A helix offers a binder no deep pocket, and this one mixes small and nonpolar side chains with long, charged ones. The chemical problem is to cover such a shallow surface without stranding polar groups away from water. The target is a DUF5082 domain-containing protein from Holdemania, and the binder is an 87-residue minibinder.

Target sequence: MDFKKQAEKIVQNVTQAAEKGTELAKDKLDQTKRQIELKRQLKTYEDMLNTAYLEIGRTYASAREENRDMPDVENWLEQVRTSQATISELQRQLAVLKNIE

Starting binder sequence: SKSLMKAIQKPLKAVKKLVALVEEIADFIAESGDSADDDKKNVLKDLKKQSLSIIKIFEDFVDNNDFEKKEKKDFLKKLKDLRKILQ

All structures and binding outcomes here are computed, and none is measured. Each trial mutates the parent, meaning the best binder so far, and its mutations carry forward only if the variant becomes the new parent.

## Trial 1: Positions 37 and 39

How do Asp37 to Arg and Asp39 to Glu alter the interaction with the target?

The predicted interaction is greatly diminished. In the parent, loop residue Asp37 grazes target Gln35 and Lys39, while Asp39 on helix 2 lies near the like-charged target Glu101. The variant cannot be placed reliably. Arginine may repel Lys39, and the longer glutamate may approach Glu101, but neither effect is isolated.

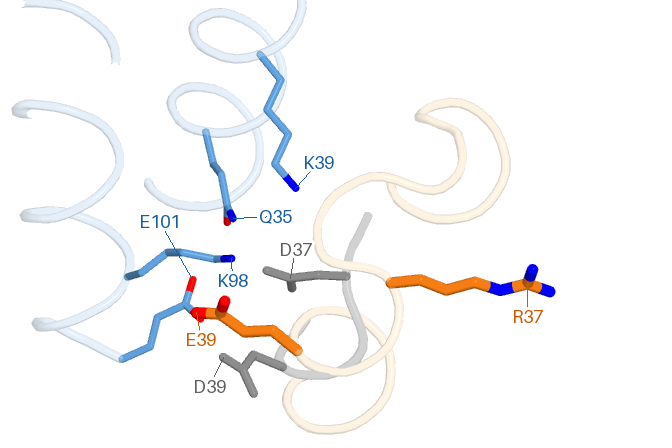
Asp37 to Arg and Asp39 to Glu, overlaid on the parent's pose, with old side chains gray, new ones orange, and target Gln35, Lys39, Lys98 and Glu101 blue. These views use one predicted model apiece and draw its polar contacts as dashes; a bond that most other predictions lack is treated as absent in the text.

## Trial 2: Position 11

What verdict would you give Pro11 to Ala?

Favourable; predicted binding goes up, and this variant becomes the parent. On helix 1, proline rests against target Val11, Val14 and Thr15. Alanine trades that packing for a backbone hydrogen bond to Thr15, and binder Ser3 and Leu4 gain hydrogen bonds to target Glu8. Proline lacks an amide hydrogen and distorts helices, so replacing it plausibly lets the start of this helix settle against the target.

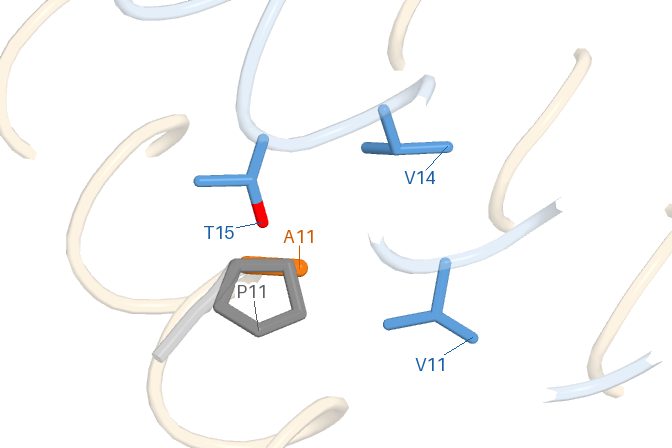
Pro11 to Ala beside target Val11, Val14 and Thr15.

## Trial 3: Position 8

With Ile8 to Leu, is binding tightened or loosened?

Seemingly neither, in the prediction. Both isomers reach from helix 1 to target Val11, suggesting that this nonpolar contact accepts either branching pattern.

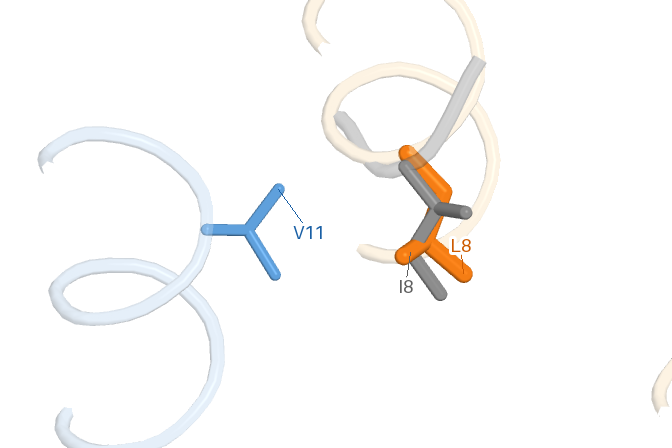
Ile8 to Leu beside target Val11.

## Trial 4: Position 21

Is binding enhanced by Leu21 to Val?

No, modelled binding is essentially unaltered. The shorter side chain on helix 1 keeps target Ala25 and Lys26 but loses Thr22, which instead hydrogen-bonds to the backbone of binder Leu18. Salt bridges also rearrange elsewhere, and the gains and losses may cancel.

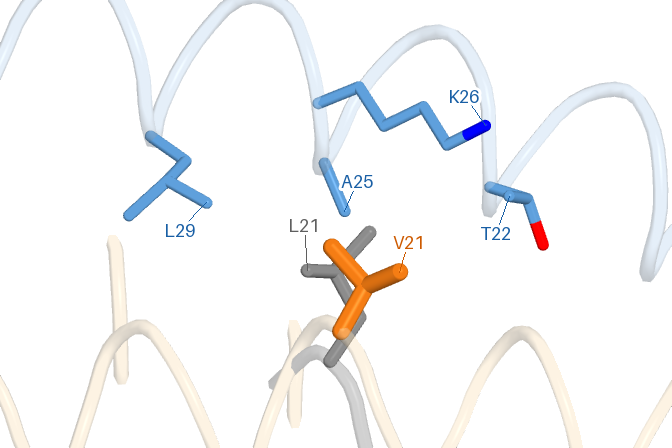
Leu21 to Val with target Thr22, Ala25, Lys26 and Leu29.

## Trial 5: Position 25

Is Ile25 to Met likely to harm binding?

No, it is predicted to be neutral. Isoleucine on helix 1 meets target Ala25 and Leu29, whereas methionine keeps only Leu29. A flexible nonpolar chain appears to be an adequate substitute.

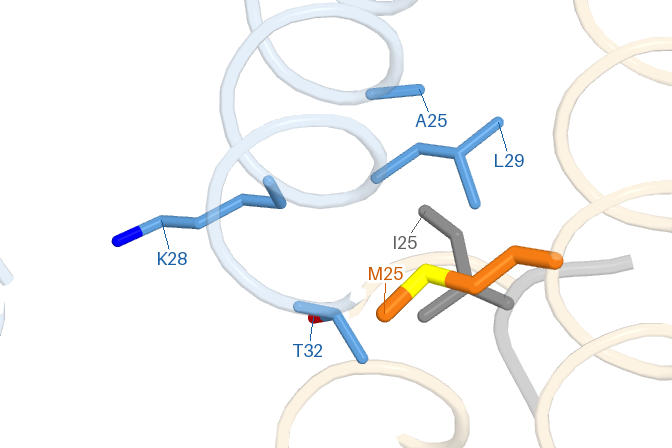
Ile25 to Met with target Ala25, Lys28, Leu29 and Thr32.

## Trial 6: Positions 8, 15 and 18

Is complex formation favoured or disfavoured by Ile8 to Tyr, Val15 to Met and Leu18 to Gln?

Strongly disfavoured, as computed. Along the parent's helix 1, Ile8 contacts target Val11, Val15 skims target Val14 and Ala18, and Leu18 covers target Ala18 and Gly21. No dependable arrangement emerges for the variant. Bulkier residues at 8 and 15 might crowd the interface, but the blame cannot be assigned to one mutation.

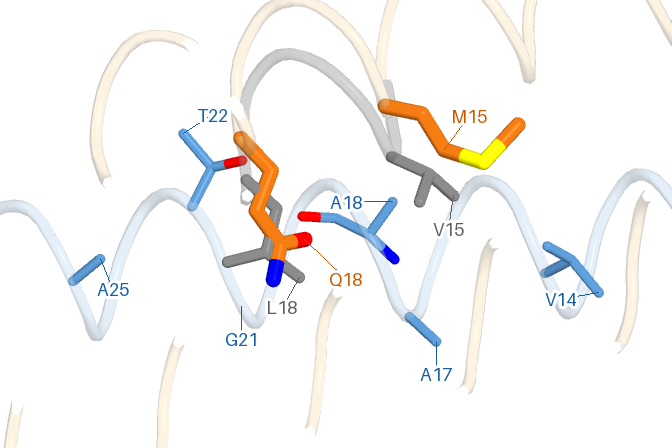
Leu18 to Gln and Val15 to Met near target Val14, Ala18, Gly21 and Thr22.

## Trial 7: Positions 21 and 61

How do Leu21 to Gln and Phe61 to Val alter the interaction?

They leave the predicted interaction about the same. Glutamine loses target Thr22 but still lies against Ala25 and Lys26, probably through its methylene groups. On helix 2, valine retains the phenylalanine's contacts with target Ala7, Ile10 and Val11, so the ring seems dispensable.

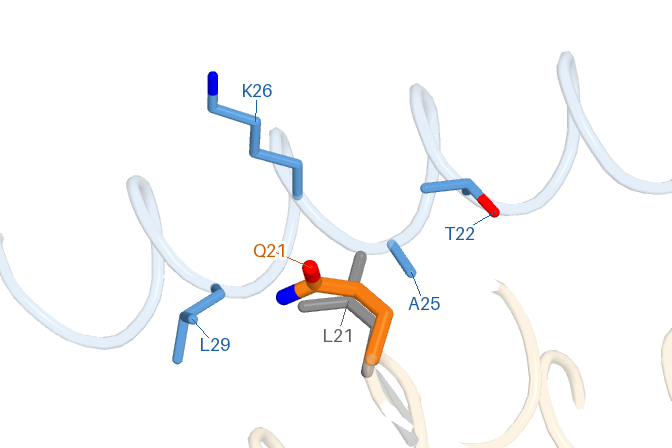
Leu21 to Gln with target Thr22, Ala25, Lys26 and Leu29.

## Trial 8: Positions 8, 35 and 40

What is your verdict on Ile8 to Leu, Ser35 to Glu and Lys40 to Ile?

Favourable; computed binding rises, and all three mutations enter the parent. In the loop, Ser35 has no lasting partner, but Glu35 leans on target Ile36 and forms a salt bridge with target Arg40. On helix 2, Lys40 touches target Thr32 and hydrogen-bonds to Gln35; isoleucine gives up that bond and nestles among target Lys28, Leu29 and Thr32.

Leu8 still meets target Val11 and is neutral alone in trial 3. The gain therefore probably comes from the new charge pair, the broader nonpolar packing, or both.

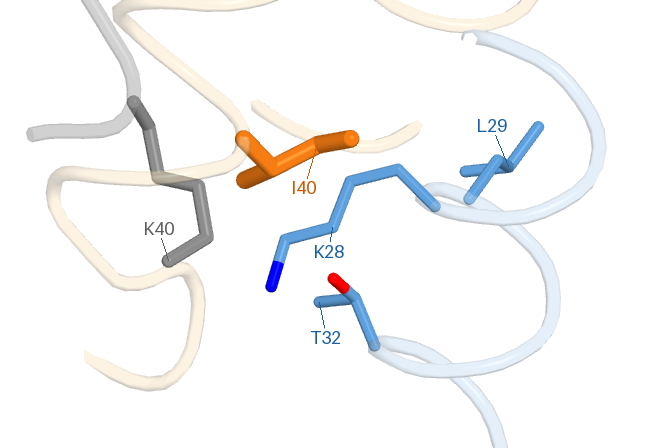
Lys40 to Ile among target Lys28, Leu29 and Thr32, with the old binder laid onto the new pose.

## Trial 9: Positions 3, 32 and 40

Do Ser3 to Asp, Ser32 to Glu and Ile40 to Val tighten or loosen binding?

They loosen it, by the look of the model. Ser3 on helix 1 hydrogen-bonds to target Glu8, whereas aspartate confronts it with a like charge. Val40 keeps target Thr32 but falls short of Lys28 and Leu29. These costs may outweigh what Glu32 adds, namely contact with target Ile36 and a salt bridge to target Arg40.

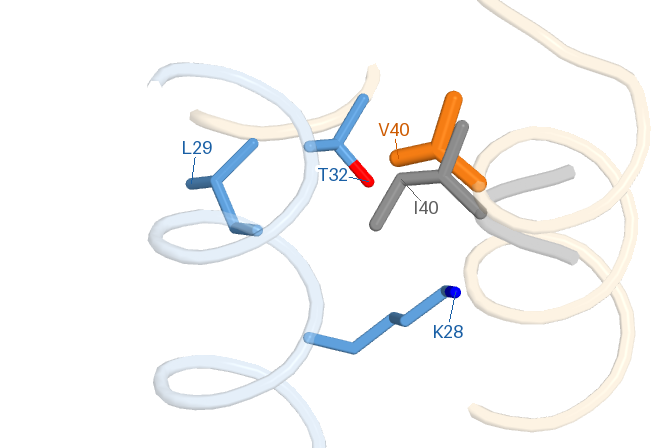
Ile40 to Val with target Lys28, Leu29 and Thr32.

## Trial 10: Positions 21 and 43

Is binding enhanced by Leu21 to Val with Val43 to Thr?

No, it is predicted to be essentially unchanged. Val21 again loses target Thr22. On helix 2, threonine resembles valine in shape and keeps target Lys28, though not Ala25. Binder Ile25 picks up that alanine, perhaps compensating.

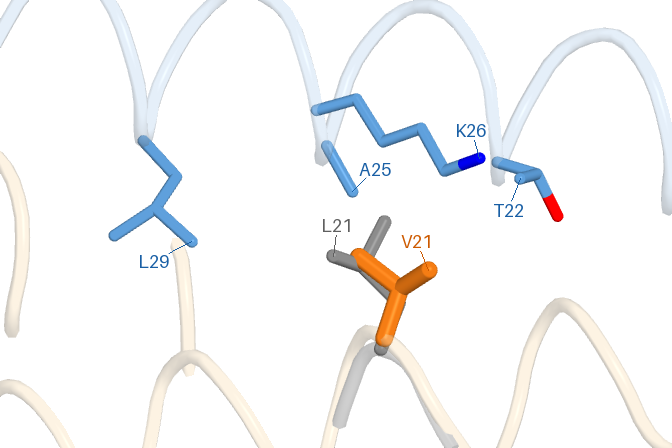
Leu21 to Val near target Thr22, Ala25, Lys26 and Leu29.

## Trial 11: Position 50

Is Gln50 to Val likely to be harmful?

No, the expected effect is neutral. Glutamine on helix 2 only brushes target Ala17 and Gly21, and valine makes no consistent contact, so there seems little to lose in this parent.

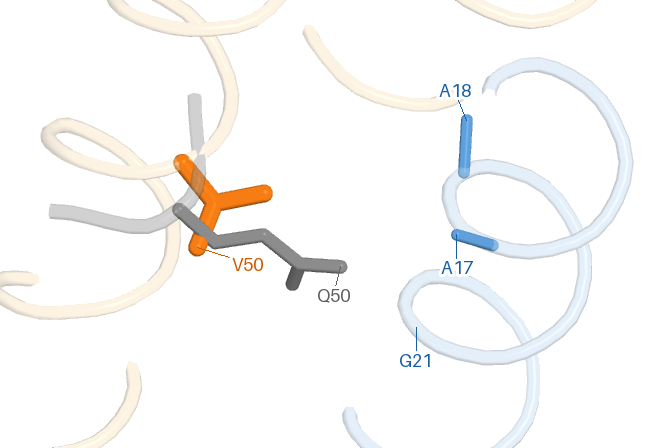
Gln50 to Val with target Ala17, Ala18 and Gly21.

## Trial 12: Positions 18 and 32

Do Leu18 to Gln and Ser32 to Val favour or disfavour complex formation?

They favour it in the prediction, and both join the parent. Leu18 lies over target Ala18, Gly21 and Thr22; glutamine instead hydrogen-bonds to the Ala18 backbone and to Thr22. Small target residues may leave the backbone accessible to its amide. Further along helix 1, Val32 turns serine's glancing contact with target Ile36 into nonpolar packing.

Either mutation could supply the gain. Gln18 also appears in trial 6, which shows why a combined result cannot be read as a verdict on each mutation.

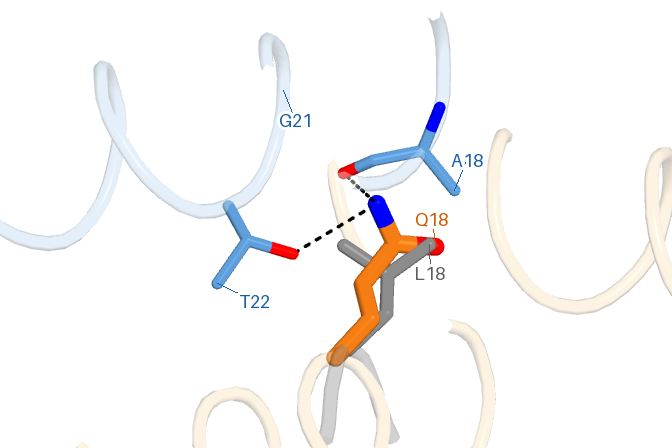
Leu18 to Gln with target Ala18, Gly21 and Thr22.

## Trial 13: Positions 7, 9 and 61

How do Ala7 to Pro, Gln9 to Leu and Phe61 to Val alter the interaction?

The modelled interaction is about unchanged. Binder Ala7 grazes target Val11, whereas proline meets target Glu8; position 9 has no steady partner either way. Val61 keeps target Val11 but loses target Ala7. Hydrogen bonds from binder Ser3 and Gln18 to target Glu8 and Thr22 lapse, possibly offset by binder Ile57 reaching target Val14.

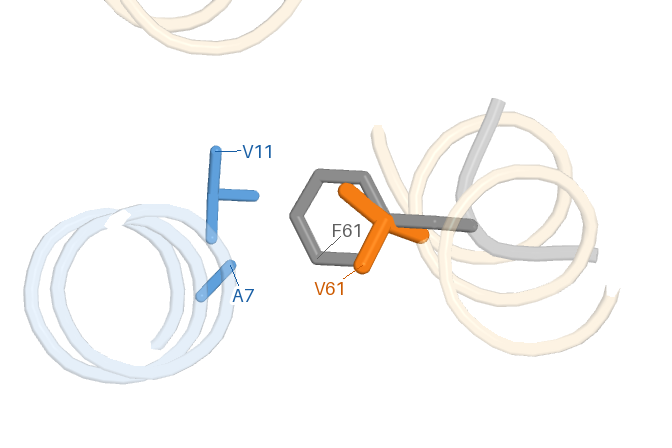
Phe61 to Val beside target Ala7 and Val11.

## Trial 14: Position 58

With Phe58 to Leu, is binding tightened or loosened?

Apparently neither, as computed. The ring on helix 2 covers target Val11 and Val14, and leucine holds neither. Binder Ile57 and Phe61 gain target Val14 and Ile10 respectively, so neighbours may share this packing role.

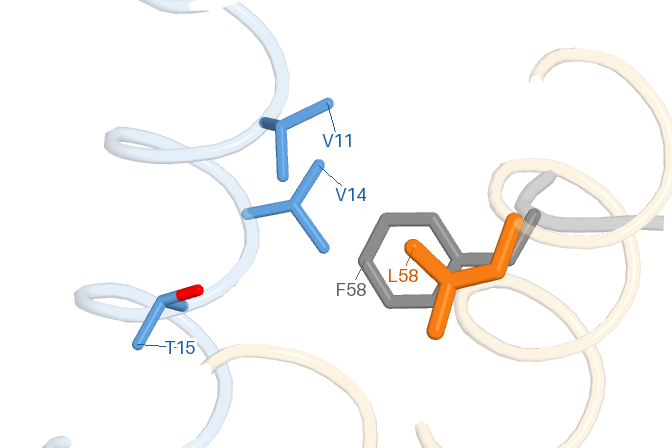
Phe58 to Leu with target Val11, Val14 and Thr15.

## Trial 15: Positions 1, 8 and 35

Is binding enhanced by Ser1 to Tyr, Leu8 to Val and Glu35 to Thr?

No, predicted binding is diminished. Position 1 still hardly reaches target Lys4, and Val8 keeps target Val11. The short, uncharged Thr35 loses the salt bridge to target Arg40 and most contact with Ile36. That is a plausible cause, although binder Gln18 and Gln50 also lose their hydrogen bonds to the target.

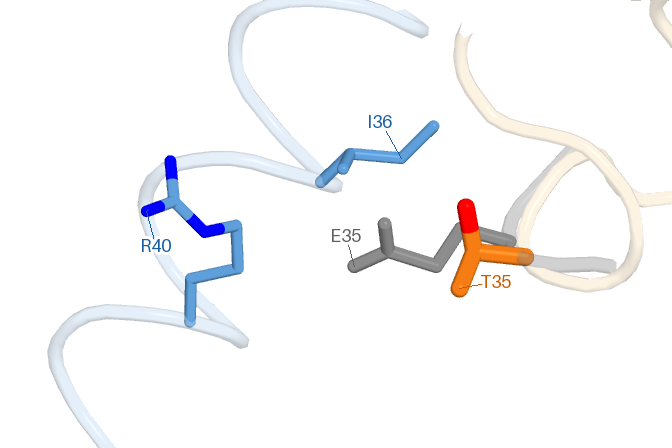
Glu35 to Thr beside target Ile36 and Arg40.

## Trial 16: Positions 28, 35 and 47

Are Phe28 to Asp, Glu35 to Asp and Leu47 to Glu likely to harm binding?

Yes, the predicted harm is large. Phe28 on helix 1 spans target Leu29, Thr32, Lys33 and Ile36, and aspartate keeps all but Thr32. Glu47 on helix 2 meets target Ala25, as leucine does. Contacts thus persist, but they now put carboxylates against nonpolar surface, probably at a steep cost in lost hydration. Asp35 also leaves target Ile36 and Arg40 to pair with target Lys39.

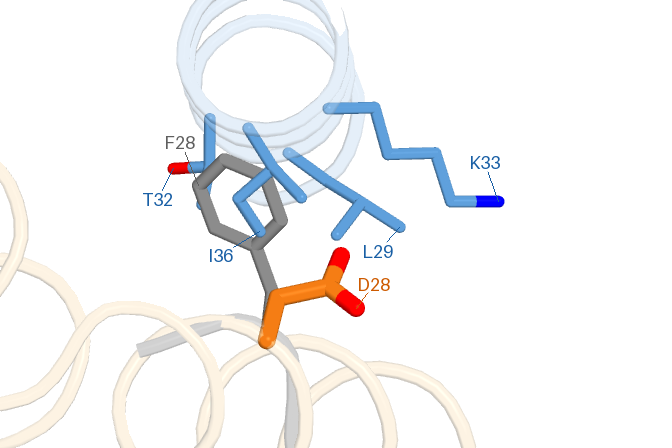
Phe28 to Asp with target Leu29, Thr32, Lys33 and Ile36, the old binder laid onto the new pose.

## Trial 17: Positions 1, 25 and 39

Is complex formation favoured or disfavoured by Ser1 to Asp, Ile25 to Phe and Asp39 to Gln?

Disfavoured, according to the model. Asp1 gains a salt bridge to target Lys4, and Phe25 touches target Ala25 as well as Leu29. However, Gln39 replaces a salt bridge to target Lys28 with a hydrogen bond, while binder Ile40 and Val43 lose target Leu29 and Lys28 respectively. The missing charge or crowding by the ring could be responsible.

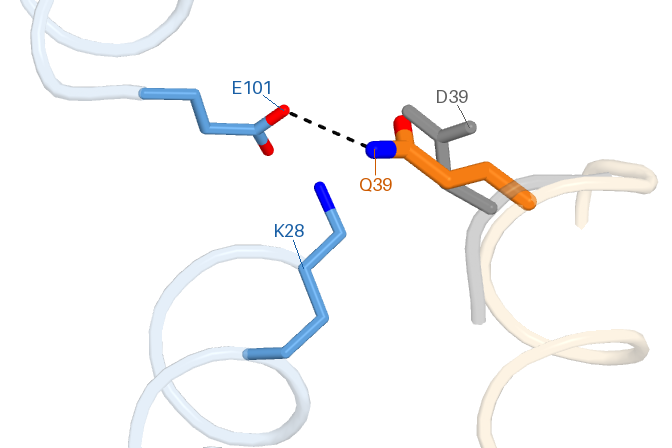
Asp39 to Gln with target Lys28 and Glu101.

## Trial 18: Positions 14, 24 and 37

How do Ala14 to Glu, Glu24 to Thr and Asp37 to Asn alter the interaction?

They leave it much the same in the prediction. On helix 1, Glu14 contacts target Thr15 and the like-charged Glu19, which alanine only skims. Thr24 forfeits salt bridges to target Lys26 and Lys33, while Asn37 gains a hydrogen bond to target Gln35. The contacts do not clearly explain why so little changes.

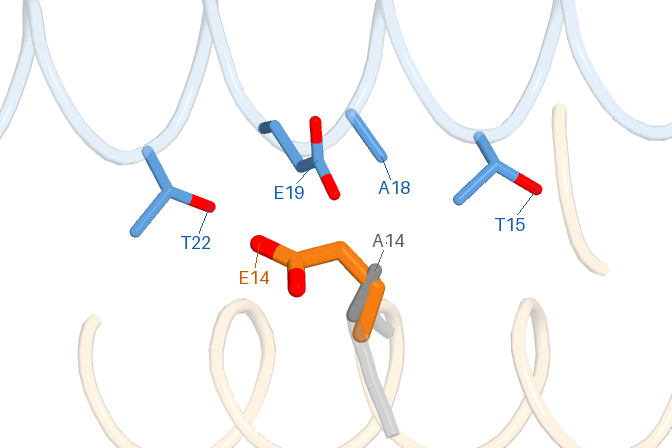
Ala14 to Glu with target Thr15, Ala18, Glu19 and Thr22.

## The resulting design

The best design is the variant from trial 12, predicted to bind far better than the start. It carries Ile8 to Leu, Pro11 to Ala, Leu18 to Gln, Ser32 to Val, Ser35 to Glu and Lys40 to Ile.

Final binder sequence: SKSLMKALQKALKAVKKQVALVEEIADFIAEVGDEADDDIKNVLKDLKKQSLSIIKIFEDFVDNNDFEKKEKKDFLKKLKDLRKILQ

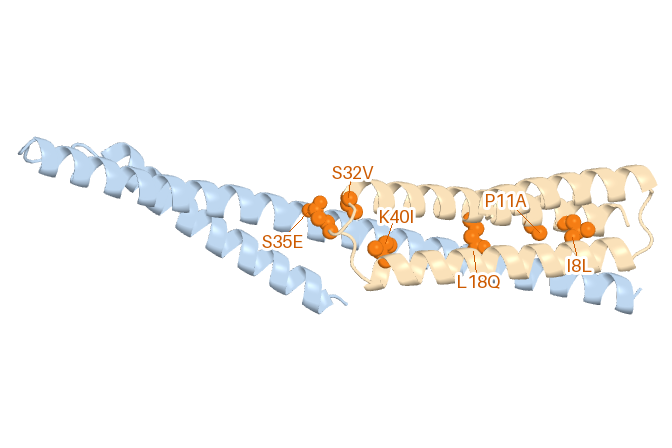
The final complex, with the target pale blue, the binder pale orange and side chains that differ from the start as orange spheres.

The predictions favour two helices that lay nonpolar side chains along the target. Binder Ile25, Phe28, Val32, Ile40, Val43 and Leu47 cover the stretch from target Ala25 to Ile36. Binder Leu4, Leu8, Ile54, Phe58 and Phe61 cover target Ala7 to Ala18, where smaller nonpolar residues are tolerated at 58 or 61. Position 21 accepts leucine, valine or glutamine, and position 11 prefers alanine to proline, the only gain traced to a single mutation.

The favoured polar residues, judged from combined mutations, have partners within reach: Gln18 at target Thr22 and the Ala18 backbone, Glu35 at target Arg40, and Asp39 at target Lys28. On similarly combined evidence, the predictions argue against acids at binder positions 28 and 47, a negative charge facing target Glu8, shorter side chains at binder positions 35 and 40, and added bulk at 8 and 15 together.